# A minibinder on a glycosyl transferase, swap by swap

Let's begin with the starting design: a 63-residue minibinder that lays four strands and a helix against a helical region of its target, a glycosyl transferase 2 family protein from Francisellaceae.

The target: MESKNKPIITIITVVFNGEKYLEETINSVISQTYENIEYIVIDGGSTDGTVDIIKKYDSQIDCWVSEHDEGIYDAMNKGIGLATGDWVNFMNAGDLFYNENILESIHSKLKGIFNYGHTLQFDSTGHTKEVLASDKLRKRRMPYCHQSLFVSGAYLKRNMYDLSYKIASDYNQYIAAKYRGEKFNLLNICICKFRVGGISQQKKYQSQMSKEYYNSLRHYDSFSALFIFFVKKLKQYFSYYKGFKWLL

The starting binder: MPDLEASVRLENDDISIVVSTDRGSIVIRIRDRVTGEEIEQRFPPSKRARAAAMIEEAFRIAL

This is the structural model for those sequences.
Amino acid sequence: MESKNKPIITIITVVFNGEKYLEETINSVISQTYENIEYIVIDGGSTDGTVDIIKKYDSQIDCWVSEHDEGIYDAMNKGIGLATGDWVNFMNAGDLFYNENILESIHSKLKGIFNYGHTLQFDSTGHTKEVLASDKLRKRRMPYCHQSLFVSGAYLKRNMYDLSYKIASDYNQYIAAKYRGEKFNLLNICICKFRVGGISQQKKYQSQMSKEYYNSLRHYDSFSALFIFFVKKLKQYFSYYKGFKWLL
Amino acid sequence: MPDLEASVRLENDDISIVVSTDRGSIVIRIRDRVTGEEIEQRFPPSKRARAAAMIEEAFRIAL
């Protein structure tokens, strides 16, 4: 029994000064064997060779915009505003689909509101790590990596990312959806490859993420939000003295 | 001895955590020195047992 409709899947790539990695992201999208793709690229006003790369692929991108933005979620919301597909995925610059057959493998399995799968993490040295998505909707983290997510296009247009969050508006979207009782569908397949790398600002990034997680969850469960934040900060404190720990 | 004033302070370059008592209330103050953000939560005497249980469990998990 075959599907009578092949859904339009909108893929949105957000980029800012991404000349190093953008081209491989674009190629991972345009090489998909699935035909019904709407590909949108949102550039945040890059000053490197990023826009030249976008222009190189102009005939294979359905729509692109280059203009100043107020961060990643502002760019993602611009893409949502342009999207016309039944489903939306964000494949941001530097990340990749797992292989060229992913969309063909999953398009008939997309249902409800949120669909997500597993992720392969990779670094510059070629080391990889499989991260399995969870079938449980927990409070302290999303059950998926954002790049594996396919969301109803209609839902996203009604529920755009909250721009008061700088780095965790995706968690805020998840928590709101969880407490609203929205349906989440686990696709038991590896969807994407997520590029990892450490930089000197990881400490500030982690602190900001912890704060944004707290600010989001406390609207629904203030006691759990405080508890999770407190545990996280205690762990942060005691990890500073990790050698001290084994002496106790 | 409900009115004893006490505090536990855990502090380094990145974080300040203070758990204290204030006239029977438990006060948890957490400052992230990396971002400058601070959260303060006060638990009145009527919620002291719940707060104490939470604090105990948080330390157990973190240690």

Every structure and outcome I describe is computed, not measured. Residues numbered above 200 are the target's, and the others are the binder's.

The middle of the site is oily. The binder's strands, including I17, V19, I28, I30 and F43, join its helix in covering target F223, L226, F227, F230 and L234. Charges line the rim, where binder D14, D32 and E37 pair with target K203, K233 and K211, respectively. Each variant is made from the best design so far, which I call the parent.

## 1. I15V and E37D

According to the prediction, this variant binds better than the starting design. Both swaps shorten a side chain by one carbon while keeping its character. On strand 2, V15 still rests against target K233 and Y237. On strand 4, D37 keeps the salt bridge to K211. Shorter side chains may fit more comfortably, but the partners are unchanged, and I can't credit either swap alone. Both go forward.

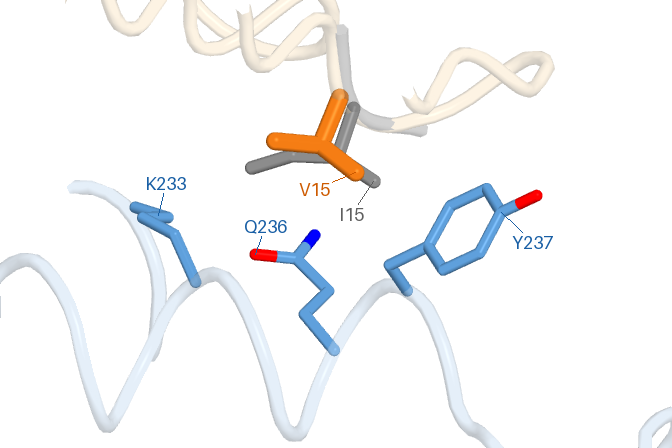
I15V beside target K233, Q236 and Y237, with the old side chain gray, the new one orange and target residues blue. Only one of the repeated predictions is pictured each time, with dashes for its possible hydrogen bonds; a bond that most other predictions lack is treated as absent in the text.

## 2. L63R

Here's my read on L63R: probably a gain in predicted affinity. The binder's last residue lies against target F238 as either leucine or arginine, and elsewhere N12 picks up contact with Y240. Arginine can lay its long stem on an aromatic ring while leaving its charge in water, which may suit a chain end. R63 joins the parent.

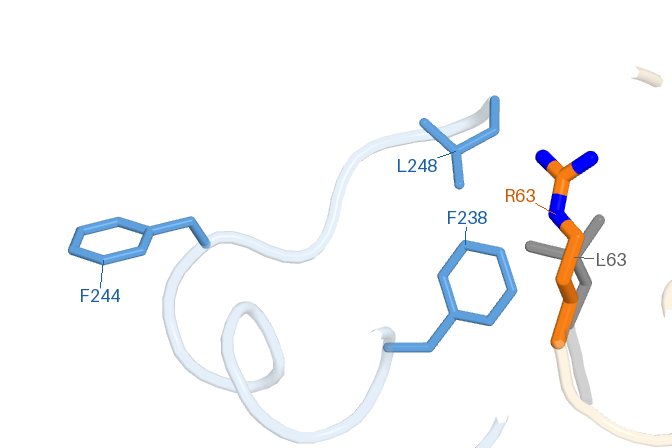
L63R with target F238, F244 and L248.

## 3. Q41D and K47D

The computed verdict on this pair is essentially unchanged binding. On strand 4, D41 keeps glutamine's contact with target L226 and adds a hydrogen bond to Y214. Loop position 47 has no consistent partner before or after. Meanwhile, M54 trades L226 for F230, and N12 bonds to the backbone of Y237. New hydrogen bonds don't guarantee a net gain, and the parent stays.

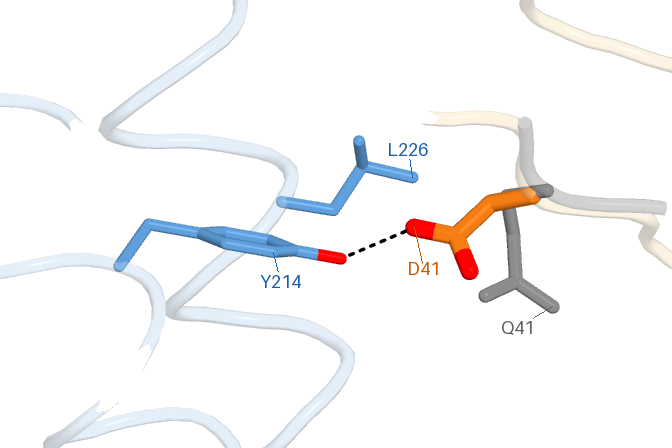
Q41D with target Y214 and L226.

## 4. L10F, F43H and I61L

Carrying these swaps, the modelled complex appears far less stable than the parent's. In the parent, L10 meets target Y237, F43 covers F223 and L226, and I61 on the helix meets F227 and V231. The variant can't be placed reliably, so I have no new contacts to compare. A more polar histidine on that oily patch is one suspect, though any of the three could be responsible. None is kept.

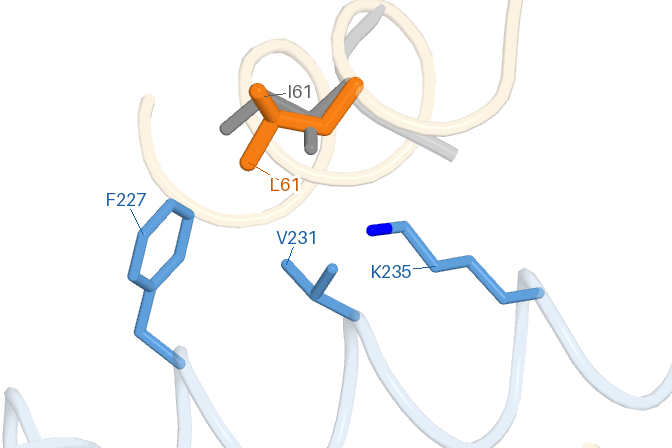
I61L, overlaid on the parent's pose, with target F227, V231 and K235.

## 5. E11Q and M54A

This variant is predicted to bind far worse than the parent. Position 11, on strand 1, only grazes target Y237 and Y241 either way. On the helix, M54 reaches F223, L226 and F227, while alanine falls short of L226. Lost packing or the removed charge may be costly in this particular background, but I can't separate them. We keep the parent.

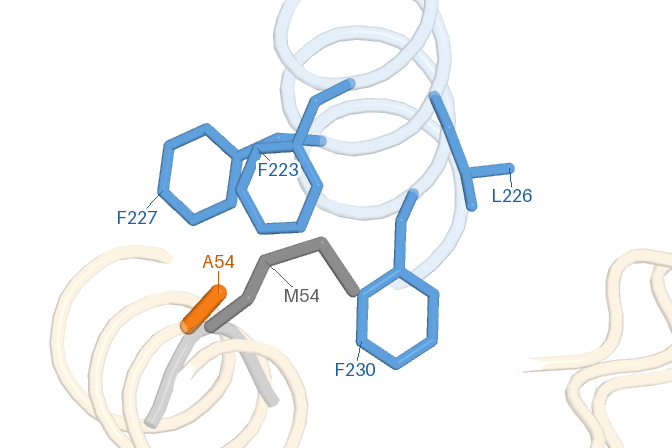
M54A with target F223, L226, F227 and F230.

## 6. L10Q, D32N and A62L

My read here is probably a large loss in predicted affinity. No dependable binding arrangement emerges, so let's reason from the parent. Glutamine puts a polar group where L10 meets target Y237. On strand 3, D32 bonds to S207 and pairs with K233, and asparagine lacks the charge for that salt bridge. Leucine may crowd the spot where A62 nestles against L234, K235 and F238. All are plausible costs, and all three swaps are dropped.

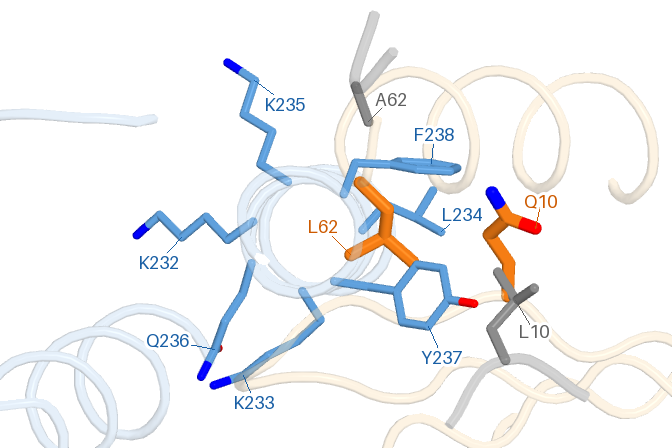
A62L and L10Q, overlaid on the parent's pose, with target residues K232 through F238.

## 7. D32P and F43S

The predicted verdict on these two is sharply reduced binding. The variant's position on the target is uncertain. Proline removes the carboxylate that engages target S207 and K233, and it can disrupt a strand. Serine removes the ring that covers F223 and L226. Either might explain the result, and neither goes forward.

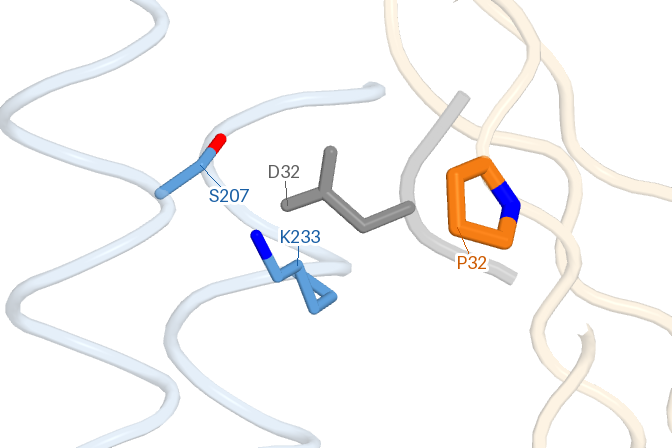
D32P, overlaid on the parent's pose, with target S207 and K233.

## 8. L10I and I55L

With this pair, the computed complex looks much less stable than the parent's. Yet position 10 still touches target Y237, and position 55 on the helix still touches F230, so the contacts don't explain it. Leucine and isoleucine differ only in where they branch, and perhaps that shape matters to the fit or to the binder's own fold. The parent stands.

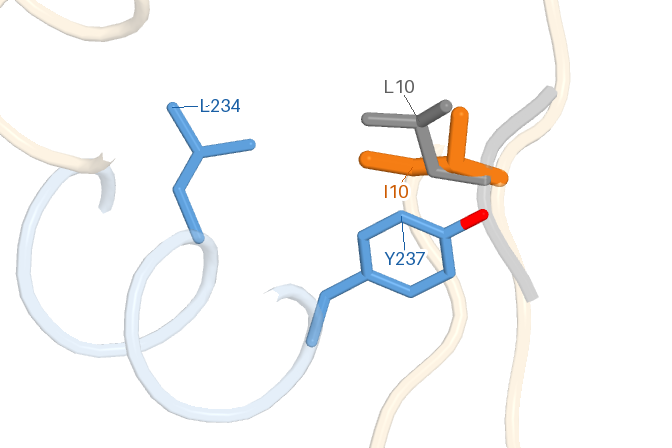
L10I with target L234 and Y237.

## 9. E11Q, Q41D and M54A

According to the prediction, this variant binds better than the parent. Q11 remains marginal, and A54 again gives up target L226. But D41, still against L226, now adds both a hydrogen bond to Y214 and a salt bridge to R218. Around it, I28 reaches L226, V15 reaches Q236, and N12 bonds to the Y237 backbone, while I30, D32 and E57 each shed some packing.

Compare variant 5, which differs only in lacking Q41D. In this background, that swap turns a large predicted loss into a gain. Yet in variant 3, alongside M54 and K47D, D41 forms no bridge to R218 and there is no net gain. My inference is that the smaller A54 may let the binder settle so that D41 reaches the arginine. All three swaps enter the parent.

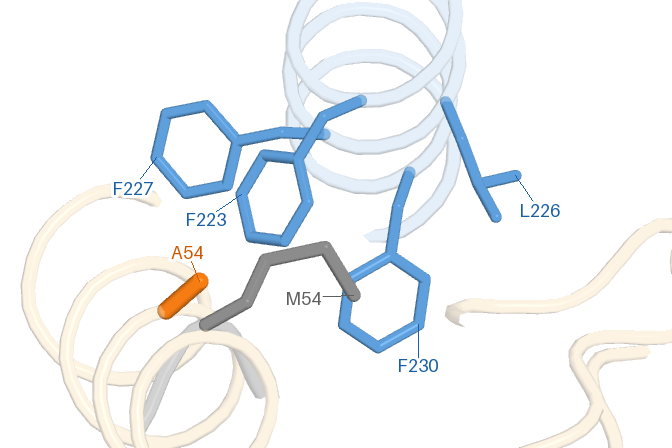
M54A among target F223, L226, F227 and F230.

## 10. D13P

My read on D13P is probably a steep drop in modelled affinity. In the parent, this loop aspartate lies against target Y240 and hydrogen bonds to it. With proline, there is no trustworthy placement. Proline's side chain can't make that bond, and its rigid backbone may bend the turn away from the target. D13 stays.

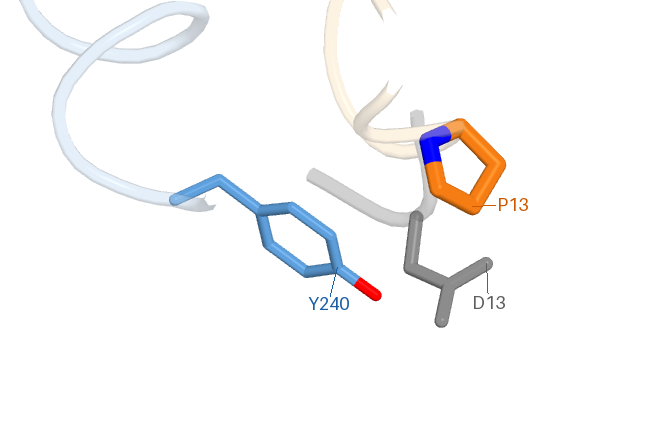
D13P, overlaid on the parent's pose, with target Y240.

## 11. D13M, D37Y and A54T

The computed verdict is greatly reduced binding. M13 loses hold of target Y240. Y37 still touches K211 and gains a hydrogen bond to Q208, but the salt bridge is gone. T54 keeps F227 and trades F223 for L226, while D41 loses L226 and other packing shifts. The new contacts apparently don't repay the lost ones, though no single swap is isolated. We stay with the parent.

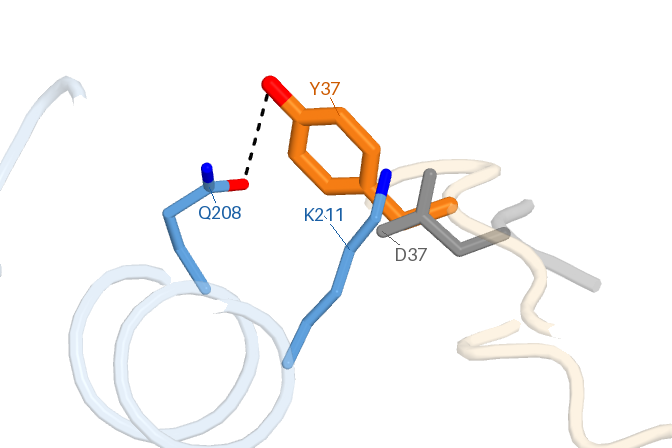
D37Y with target Q208 and K211.

## 12. V15F, I17M and A62R

Carrying these three, the predicted complex appears far less stable than the parent's. There, V15 and I17 hold strand 2 against target residues including F230, K233 and Y237, and A62 sits close to K235. The variant has no convincing fit to inspect. I suspect crowding by bulkier or longer side chains, and perhaps repulsion between R62 and K235. None carries forward.

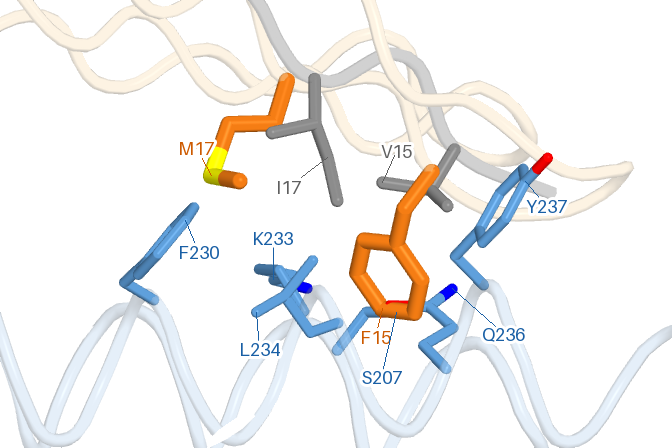
V15F and I17M, overlaid on the parent's pose, with target F230, K233, L234, Q236 and Y237.

## 13. N12D, V15T and I61A

The prediction has this variant binding far worse than the parent. Its placement is unreliable, so again we look at the old contacts. N12 bonds to the backbone of target Y237, and aspartate can't donate a hydrogen bond as asparagine can. Threonine brings a hydroxyl to where V15 meets K233, Q236 and Y237. I61 only brushes the target, but alanine might leave the binder itself less well packed. The cause stays open, and the parent is unchanged.

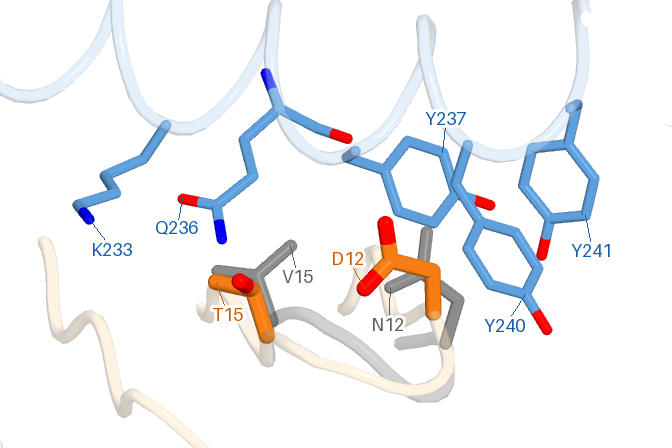
N12D and V15T, overlaid on the parent's pose, with target K233, Q236, Y237, Y240 and Y241.

## 14. D14G, D37V and D41L

Here's my read: probably a major loss in computed affinity. In the parent, these aspartates pair with target K203, K211 and R218, respectively, and D41 also bonds to Y214. None of the replacement side chains can do that, and the variant finds no clear position. This suggests that the rim's charges matter as a group. We keep the aspartates.

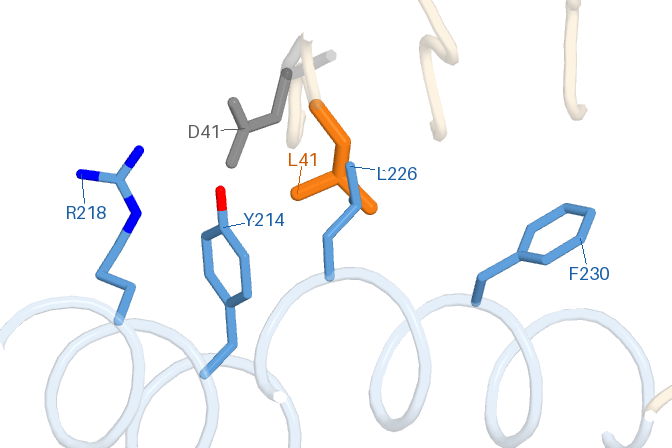
D41L, overlaid on the parent's pose, with target Y214, R218, L226 and F230.

## 15. I61V

The predicted verdict on I61V is much weaker binding. Isoleucine only skims target F227, V231 and K235, whereas valine actually settles against F227 and V231. Farther away, D14 loses its salt bridge to K203 and V34 leaves K203 and K204, while D14 and D32 gain hydrogen bonds to Q236 and I30 regains F230. A small change in the helix may shift the whole binder, though the local contacts don't explain the loss. I61 stays.

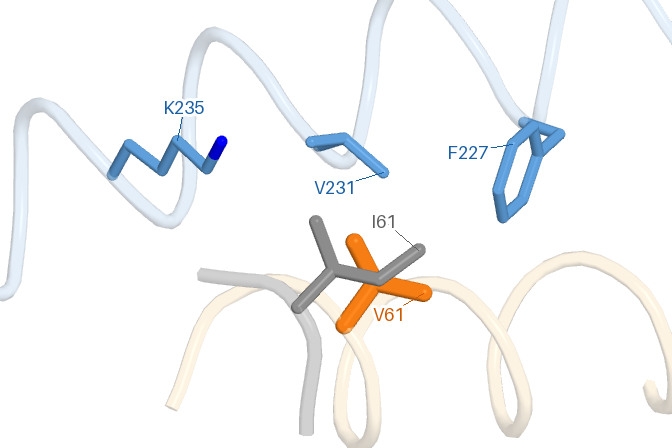
I61V with target F227, V231 and K235.

## What this target wants

The best design is variant 9, carrying E11Q, I15V, E37D, Q41D, M54A and L63R. It is predicted to bind far better than the start, with a confidently modelled interface.

Its sequence: MPDLEASVRLQNDDVSIVVSTDRGSIVIRIRDRVTGDEIEDRFPPSKRARAAAAIEEAFRIAR

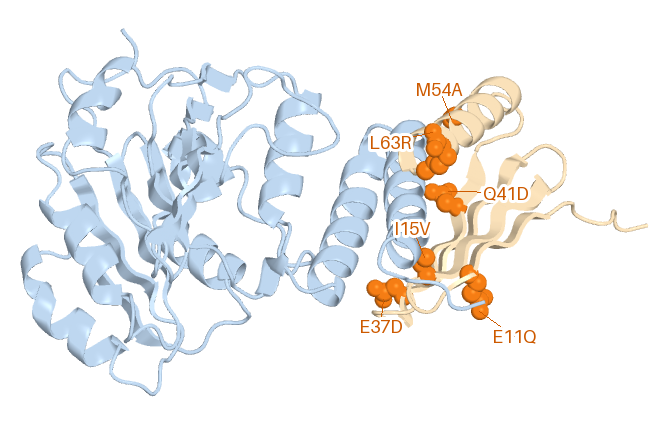
The final complex, with the target pale blue, the binder pale orange and side chains that differ from the start as orange spheres.

So what do the predictions favor? First, a hydrophobic middle: binder I17, V19, I28, I30, F43, I55 and F59 over the target's oily face from F223 to F238, with L10 and a compact V15 against Y237. Small alanines sit at 58 and 62, and arginine suits the end at 63.

Second, they favor acidic side chains facing the positive rim: D14 with K203, D32 with K233, D37 with K211, and D41 with R218. Hydrogen bonds from N12 and D13 engage Y237 and Y240. Context matters here, since Q11 and A54 are favored together only when D41 accompanies them.

Finally, the predictions argue against proline at 13 and valine at 61. From combined swaps, and so less certainly, they also discourage stripping the rim's charges, making 10, 15 or 43 polar, and enlarging 15 or 62. Even exchanging leucine and isoleucine at 10 and 55 fares badly, so don't assume that keeping a contact keeps the predicted affinity.